Student: The target is a beta-lactamase superfamily domain-containing protein from Clostridiaceae.

Target sequence: MKKEKGKKVSFVTDTRPNKALEDFSLNSHILYCEGTYGDDIDIDKAVKNKHMTFREAANFALNGRVKKLVLTHLGTALINPDEYLHNATEVFQNTVIGEDRLYINLNFSD

Starting minibinder: MRTELAEITVTDADGRPRRATARISAVPDGFDLQLPAGIRVTEPNLRRVVRRGMRLQRAVRAAQ

Folding the sequences together gives this model.
């Protein structure tokens, strides 16, 4: 009997977190999730503009039981995203800042 | 939810290119890729399939 055939990679952008979307992303090997706002002070902007803060994306990843979170689609005003990475990693430790021209090799072994 | 199959070029365990099938599933607020085991997907081909997923997601969102 076959248990699993491969690995799931999920992409969540331009949206607010919600339970149904967490369930859709459940158990992803990698979750690419938007992190438009690094600073928690921007929570009202995130809600208004239907985006997420780093902390919100990290909670989303934690609740989805993903293996790795890649923060992507950073807001243009976010000059130094590394300044705020701790807002995500204190919630979900396996979080990295994604880069537009770099990729993560997805290696499936059996 | 909508599902689409896409053929992509991947790298097998021997480092050789081969074709594989990715299953793309989309909802209005996201999409996922189901990829077969025993492969590696490099940046050019990963970007191509991601663009396919974004297009499918937009179509699902527009149908709401």
């Amino acid at each position: 009997m076959k248990k699993e055939k491969g690995k799931k990679v999920s992409f969540v952008t331009d949206t607010r977190p919600n339970k149904a979307l967490e369930d859709f992303s459940l158990n992803s090997h990698i979750l690419y999730c938007e992190g438009t706002y690094g600073d928690d002070i921007d929570i009202d902007k995130a809600v208004k503009n239907k985006h997420m803060t780093f902390r919100e994306a990290a909670n989303f990843a934690l609740n989805g039981r993903v293996k790795k979170l890649v923060l992507t689609h950073l807001g243009t005003a976010l000059i130094n995203p590394d300044e705020y990475l701790h807002n995500a990693t204190e919630v979900f430790q396996n979080t990295v800042i994604g880069e537009d021209r770099l990729y993560i090799n997805l290696n499936f072994s059996d | 939810m909508r599902t689409e199959l896409a053929e992509i070029t991947v790298t097998d365990a021997d480092g050789r290119p081969r074709r594989a099938t990715a299953r793309i599933s989309a909802v209005p607020d996201g999409f996922d890729l189901q990829l077969p085991a025993g492969i590696r997907v490099t940046e050019p081909n990963l970007r191509r399939v991601v663009r396919r997923g974004m297009r499918l997601q937009r179509a699902v969102r527009a149908a709401q």

All structures and binding outcomes here are predictions, with no measurements behind them.

The first trial is L35N+P36E. Binder L35 pairs backbones with target K7 and rests against target L106, while binder P36 grazes target G6. Is this likely to harm binding?

Tutor: Yes, it is predicted to be very harmful. The variant finds no reliable placement. Losing leucine's hydrophobic contact or proline's rigidity could be responsible.

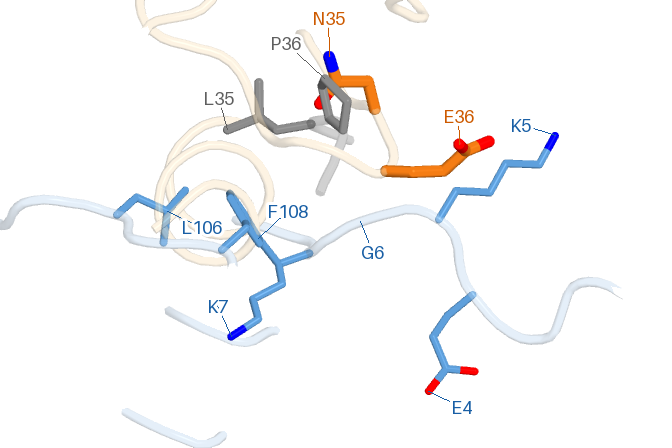
L35N+P36E laid onto the earlier pose near target G6, K7 and L106, with old side chains gray, new ones orange and target residues blue. Dashes in these pictures mark polar contacts in a single prediction; the text counts only contacts that most of the models share.

Student: Binder loop residues P36 and A37 both brush target G6, and A37 also skims target K5 and F108. Is P36L+A37V a weaker or stronger partner?

Tutor: Much weaker, the prediction suggests, again with no convincing bound arrangement. Both trials remove P36, hinting that it shapes the loop, though neither isolates it.

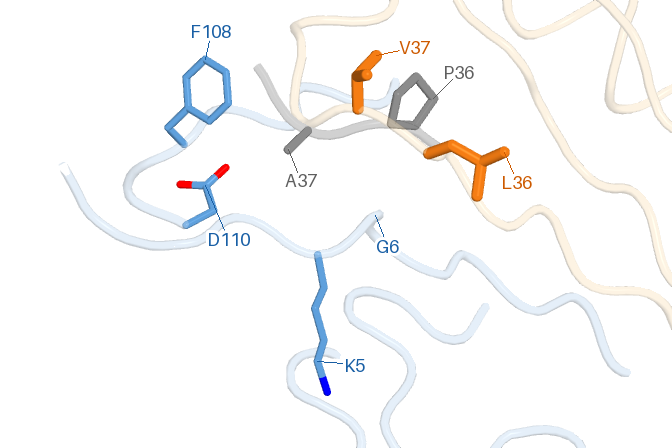
P36L+A37V beside target K5, G6 and F108.

Student: Binder S25 hardly reaches target F24, and binder L33 pairs backbones with target V9 while touching target F11. How should S25E+L33I rank against the start?

Tutor: Above it in predicted binding, so this becomes the working design. The longer E25 lies against target F24, and I33 keeps its pairing but leaves target F11. Binder D32 also gains a hydrogen bond to target S10. Isoleucine's preference for strands may help, but either swap could deserve the credit.

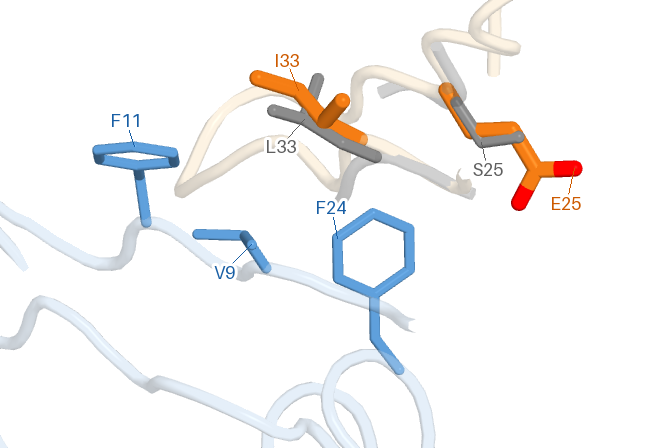
S25E+L33I with target V9, F11 and F24.

Student: Besides that bond, binder D32 touches target F24 and forms a salt bridge with target K8. Binder I33 holds target V9 by the backbone. Would D32E+I33F be an upgrade?

Tutor: No, a large predicted downgrade. E32 keeps those interactions and F33 contacts target V9 and F11, but binder E25 loses target F24. The larger side chains may crowd the paired strands.

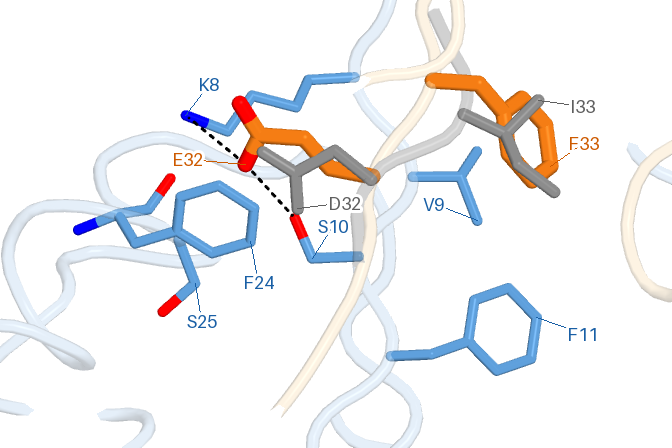
D32E+I33F among target K8, V9, S10, F11 and F24.

Student: Binder A37 rests on target E4, and binder L46, in the helix, on target I104. Which way does A37N+L46G push binding?

Tutor: Sharply downward in the prediction, with no dependable pose. Glycine removes a hydrophobic contact and tends to loosen helices, though N37 may contribute too.

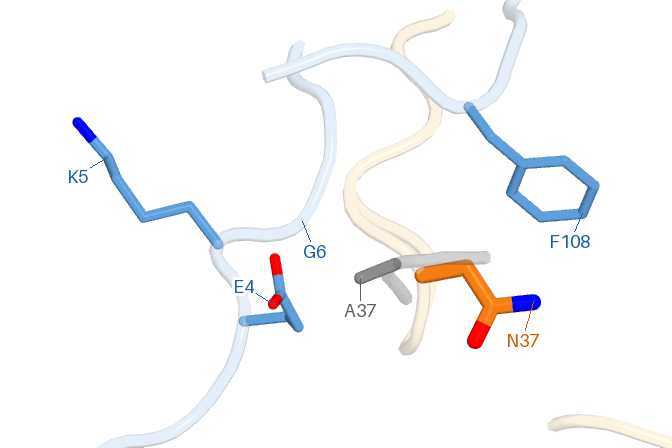
A37N laid onto the earlier pose near target E4, K5 and G6.

Student: Binder loop residue E43 touches target R101 and L102, hydrogen bonding to the latter's backbone. Is E43N neutral for binding?

Tutor: No, it is predicted to be beneficial, and it joins the working design. N43 keeps the bond and lies against target Y103, while binder V41 gains a backbone bond with target L106. The shorter amide may let the loop settle closer.

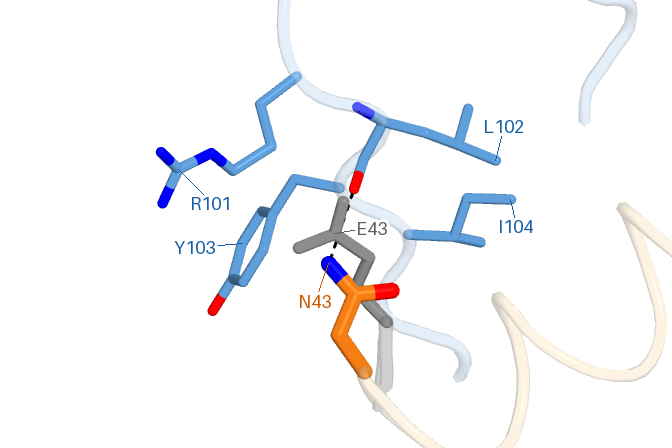
E43N beside target R101, L102 and Y103.

Student: Binder D32 has its salt bridge to target K8, which binder Q34 also touches, and binder L46 meets target I104. Is D32N+Q34L+L46M likely to be harmful?

Tutor: No, it is expected to help, and all three swaps carry forward. N32 gives up the salt bridge, keeps the bond to target S10 and adds one to target F24's backbone, which an amide can donate. L34 lies along target K8, and M46 reaches both V9 and I104 on the target. Their separate contributions are unknown.

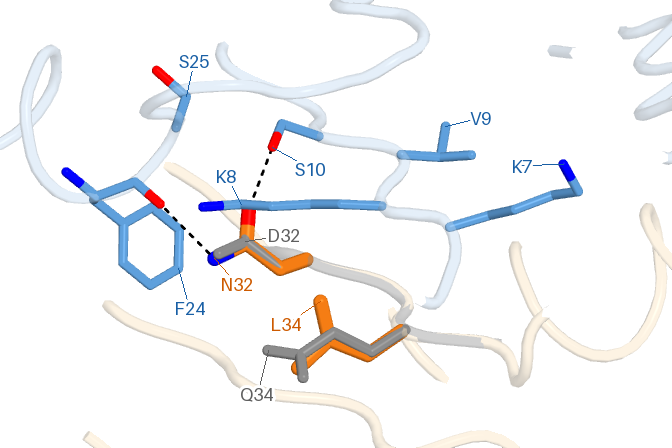
D32N+Q34L with target K8, S10 and F24.

Student: Binder N32 and N43 bond to the target backbone at F24 and L102, respectively. Is N32E+N43F a weaker or stronger partner?

Tutor: Far weaker, as modelled. E32 restores the salt bridge and F43 touches target Y103, but both bonds to the backbone vanish. They may matter more than the charge pair.

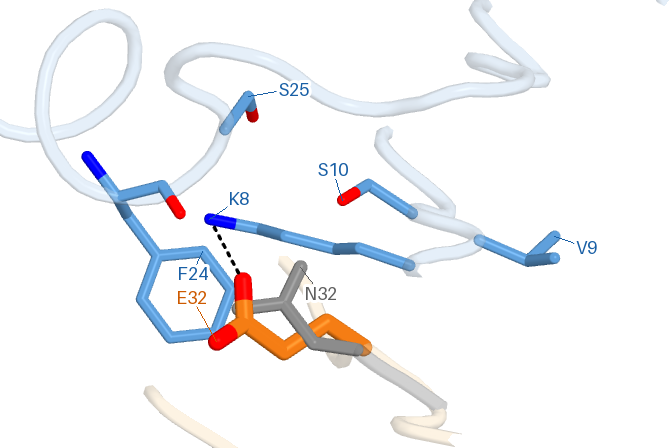
N32E near target K8, S10 and F24.

Student: Binder A13 skims target F108, binder G30 skims target F11, V12 and F24, and binder V50 sits against target F11 and L102. Where does A13E+G30A+V50T rank?

Tutor: About level in predicted binding, so the working design stays. E13 meets target F108, A30 meets target V12 and F24, and T50 keeps valine's partners. The added contacts bring no evident net benefit.

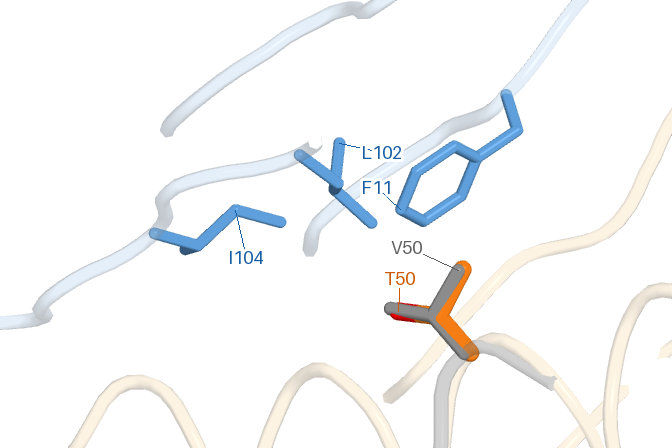
V50T beside target F11 and L102.

Student: Binder loop residue D29 leans on target T15 and L21. Would D29N be an upgrade?

Tutor: No, the prediction is more of a wash, and it isn't kept. N29 adds hydrogen bonds to the target backbone at T13 and D14, which perhaps only replace bonds to water.

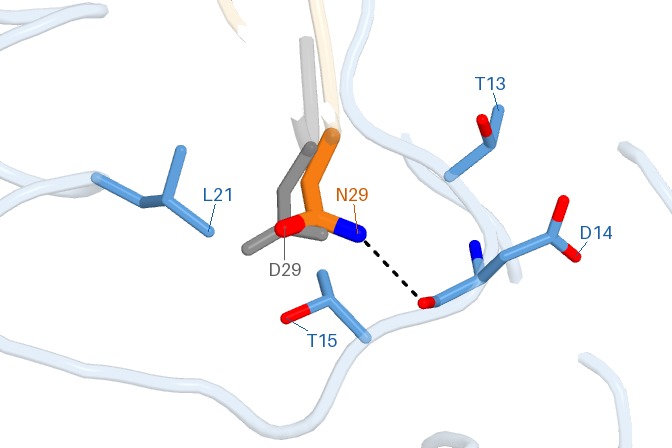
D29N with target T13, D14, T15 and L21.

Student: Binder L35 still pairs backbones with target K7. In which direction does L35D push binding?

Tutor: Steeply downward, as computed. D35 keeps the pairing and touches that lysine, but binder M46 loses target V9 and binder V50 loses target L102. A charge here probably disturbs the nearby hydrophobic packing.

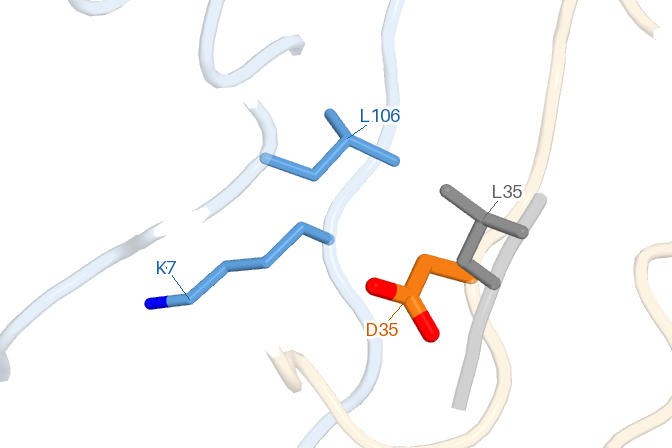
L35D beside target K7 and L106.

Student: Binder D12 grazes target F108, binder D29 touches target T15 and L21, and binder I33 pairs with target V9. Is D12Y+D29E+I33Q neutral?

Tutor: No, it is predicted to be strongly detrimental. Y12 finds no lasting contact, E29 adds a backbone bond to target T13, and Q33 stays paired. Binder R40 and V41 lose their respective holds on target F108 and L106. A polar residue at 33 may unsettle the packing, but it isn't tested alone.

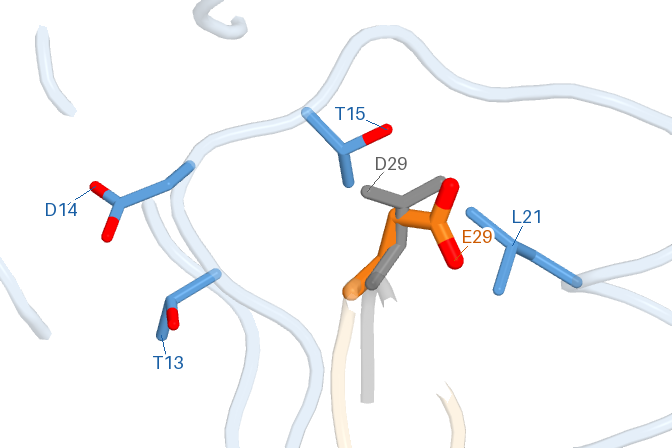
D29E near target T13, T15 and L21.

Student: Binder E25 touches target F24, binder L35 pairs with target K7, and binder R61 brushes target T13 and D14. Is E25Q+L35M+R61V likely to hurt?

Tutor: Yes, severely, according to the prediction, and no trustworthy pose emerges. Asparagine, aspartate and methionine at 35 all accompany large losses, suggesting leucine's shape matters, although the other swaps cloud this case.

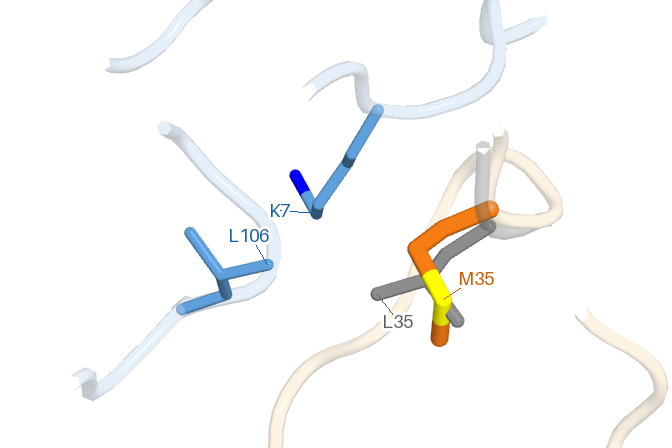
L35M laid onto the earlier pose beside target K7 and L106.

Student: Binder A13 and G38 graze target F108, and binder A37 rests on target E4. Is A13M+A37D+G38Y a weaker or stronger partner?

Tutor: Weaker, by prediction. D37 moves to target K5, neither M13 nor Y38 holds a contact, and binder R40 loses target F108. This loop may prefer small residues.

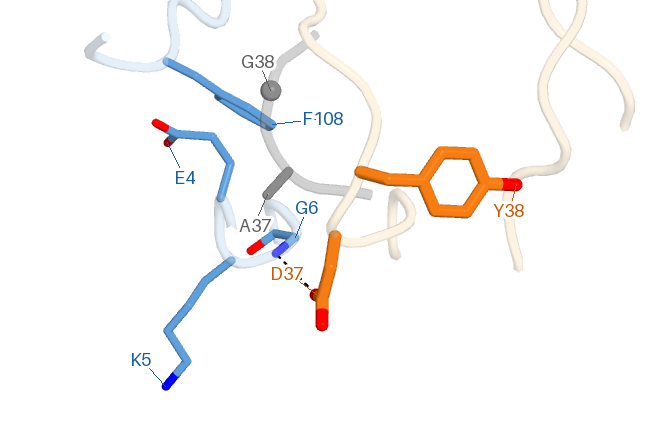
A37D+G38Y among target E4, K5 and F108.

Student: With binder A13 near target F108, and binder N43 engaging target L102 and Y103, how should A13E+N43E rank?

Tutor: Roughly level with the working design in predicted binding, and it isn't adopted. E13 touches target F108 and E43 touches target R101, while binder V41 loses its backbone bond. Given asparagine's earlier advantage, E13 might be compensating.

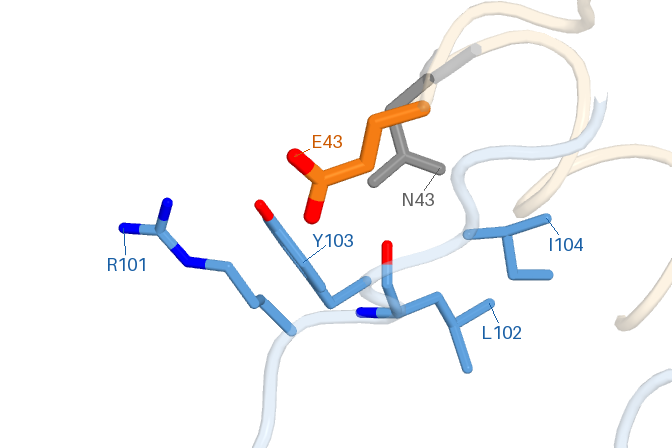
N43E with target R101, L102 and Y103.

Student: Suppose V50T comes alone, where the binder's valine meets target F11 and L102. Is that an upgrade?

Tutor: No, a predicted wash, so valine stays. Threonine keeps both contacts, probably because its branched shape is so similar.

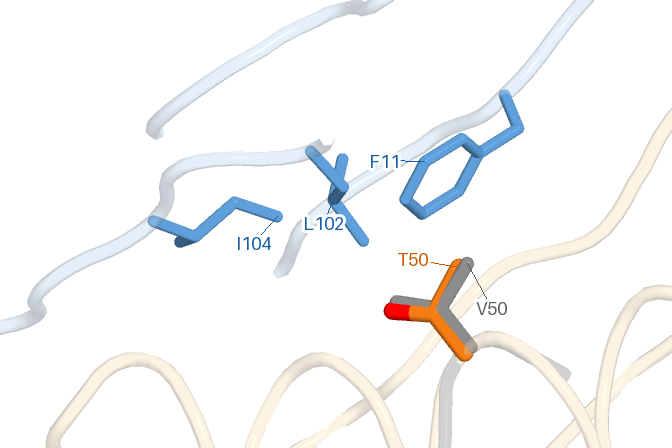
V50T among target F11, L102 and I104.

Student: Binder G38 skims target E4 and F108, binder R40 bonds to target N107 and touches F108, and binder Q57 grazes target T13. Which way does G38D+R40K+Q57P push binding?

Tutor: Far downward in the prediction, and the binder shifts. D38 and K40 make backbone bonds to target S109 and N107, but binder V41 loses its own, and P57 has no stable contact. Proline may disrupt the helix, though the loop swaps could also matter.

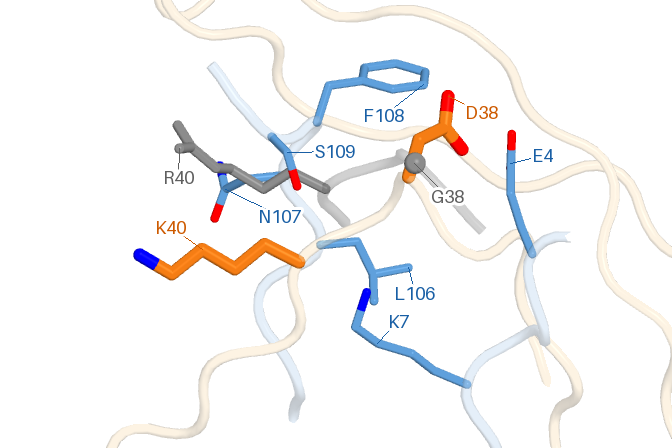
G38D+R40K near target N107, F108 and S109.

Student: Binder G38 and I39 lightly touch the target around F108, and binder N43 bonds to target L102. Is G38A+I39V+N43Q neutral?

Tutor: Yes, about neutral as modelled, leaving the working design unchanged. A38 and V39 remain marginal contacts. Q43 keeps target Y103 and bonds to target I104's backbone instead, plausibly a fair exchange.

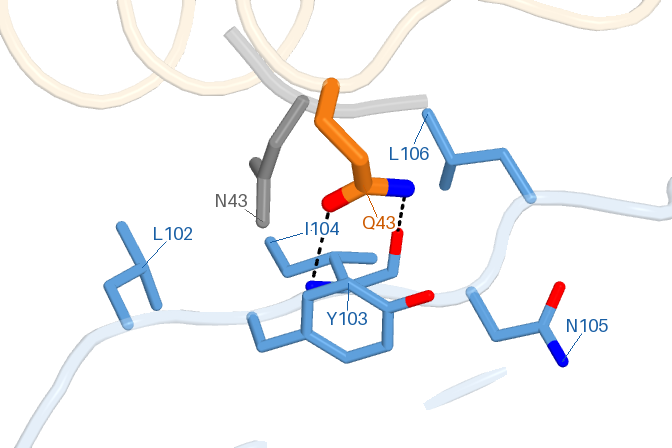
N43Q beside target L102, Y103 and I104.

Student: Which design is best overall?

Tutor: The one carrying S25E+D32N+L33I+Q34L+E43N+L46M. It is predicted to bind far better than the start, with a confidently modelled interface.

Final sequence: MRTELAEITVTDADGRPRRATARIEAVPDGFNILLPAGIRVTNPNMRRVVRRGMRLQRAVRAAQ

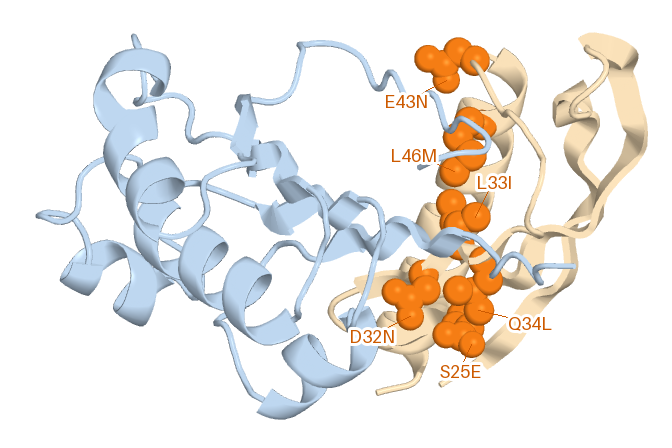
The final complex, with the target pale blue, the binder pale orange and side chains that differ from the start as orange spheres.

Student: What does this target want from a binder?

Tutor: The predictions favor a strand in which binder F31, I33 and L35 pair backbones with target F11, V9 and K7. These side chains are hydrophobic, with leucine preferred at 35. In the best design, binder E25, V27 and N32 gather around target F24, the short amide bonding to its backbone and to target S10.

Along the target's other stretch, they favor a neutral amide at binder 43 beside target L102 and Y103, with binder V41 pairing with target L106 and binder R40 reaching target N107 and F108. From the helix, the binder's hydrophobic M46 and V50 cover target V9, I104, F11 and L102, though threonine is tolerated at 50.

The clearest thing to avoid is aspartate at binder 35. Combined swaps also cast suspicion on replacing binder P36, and on glutamate at 32, aromatic or polar residues at 33, bulk at 37 and 38, and glycine or proline in the helix. Extra contacts alone do not reliably improve predicted binding.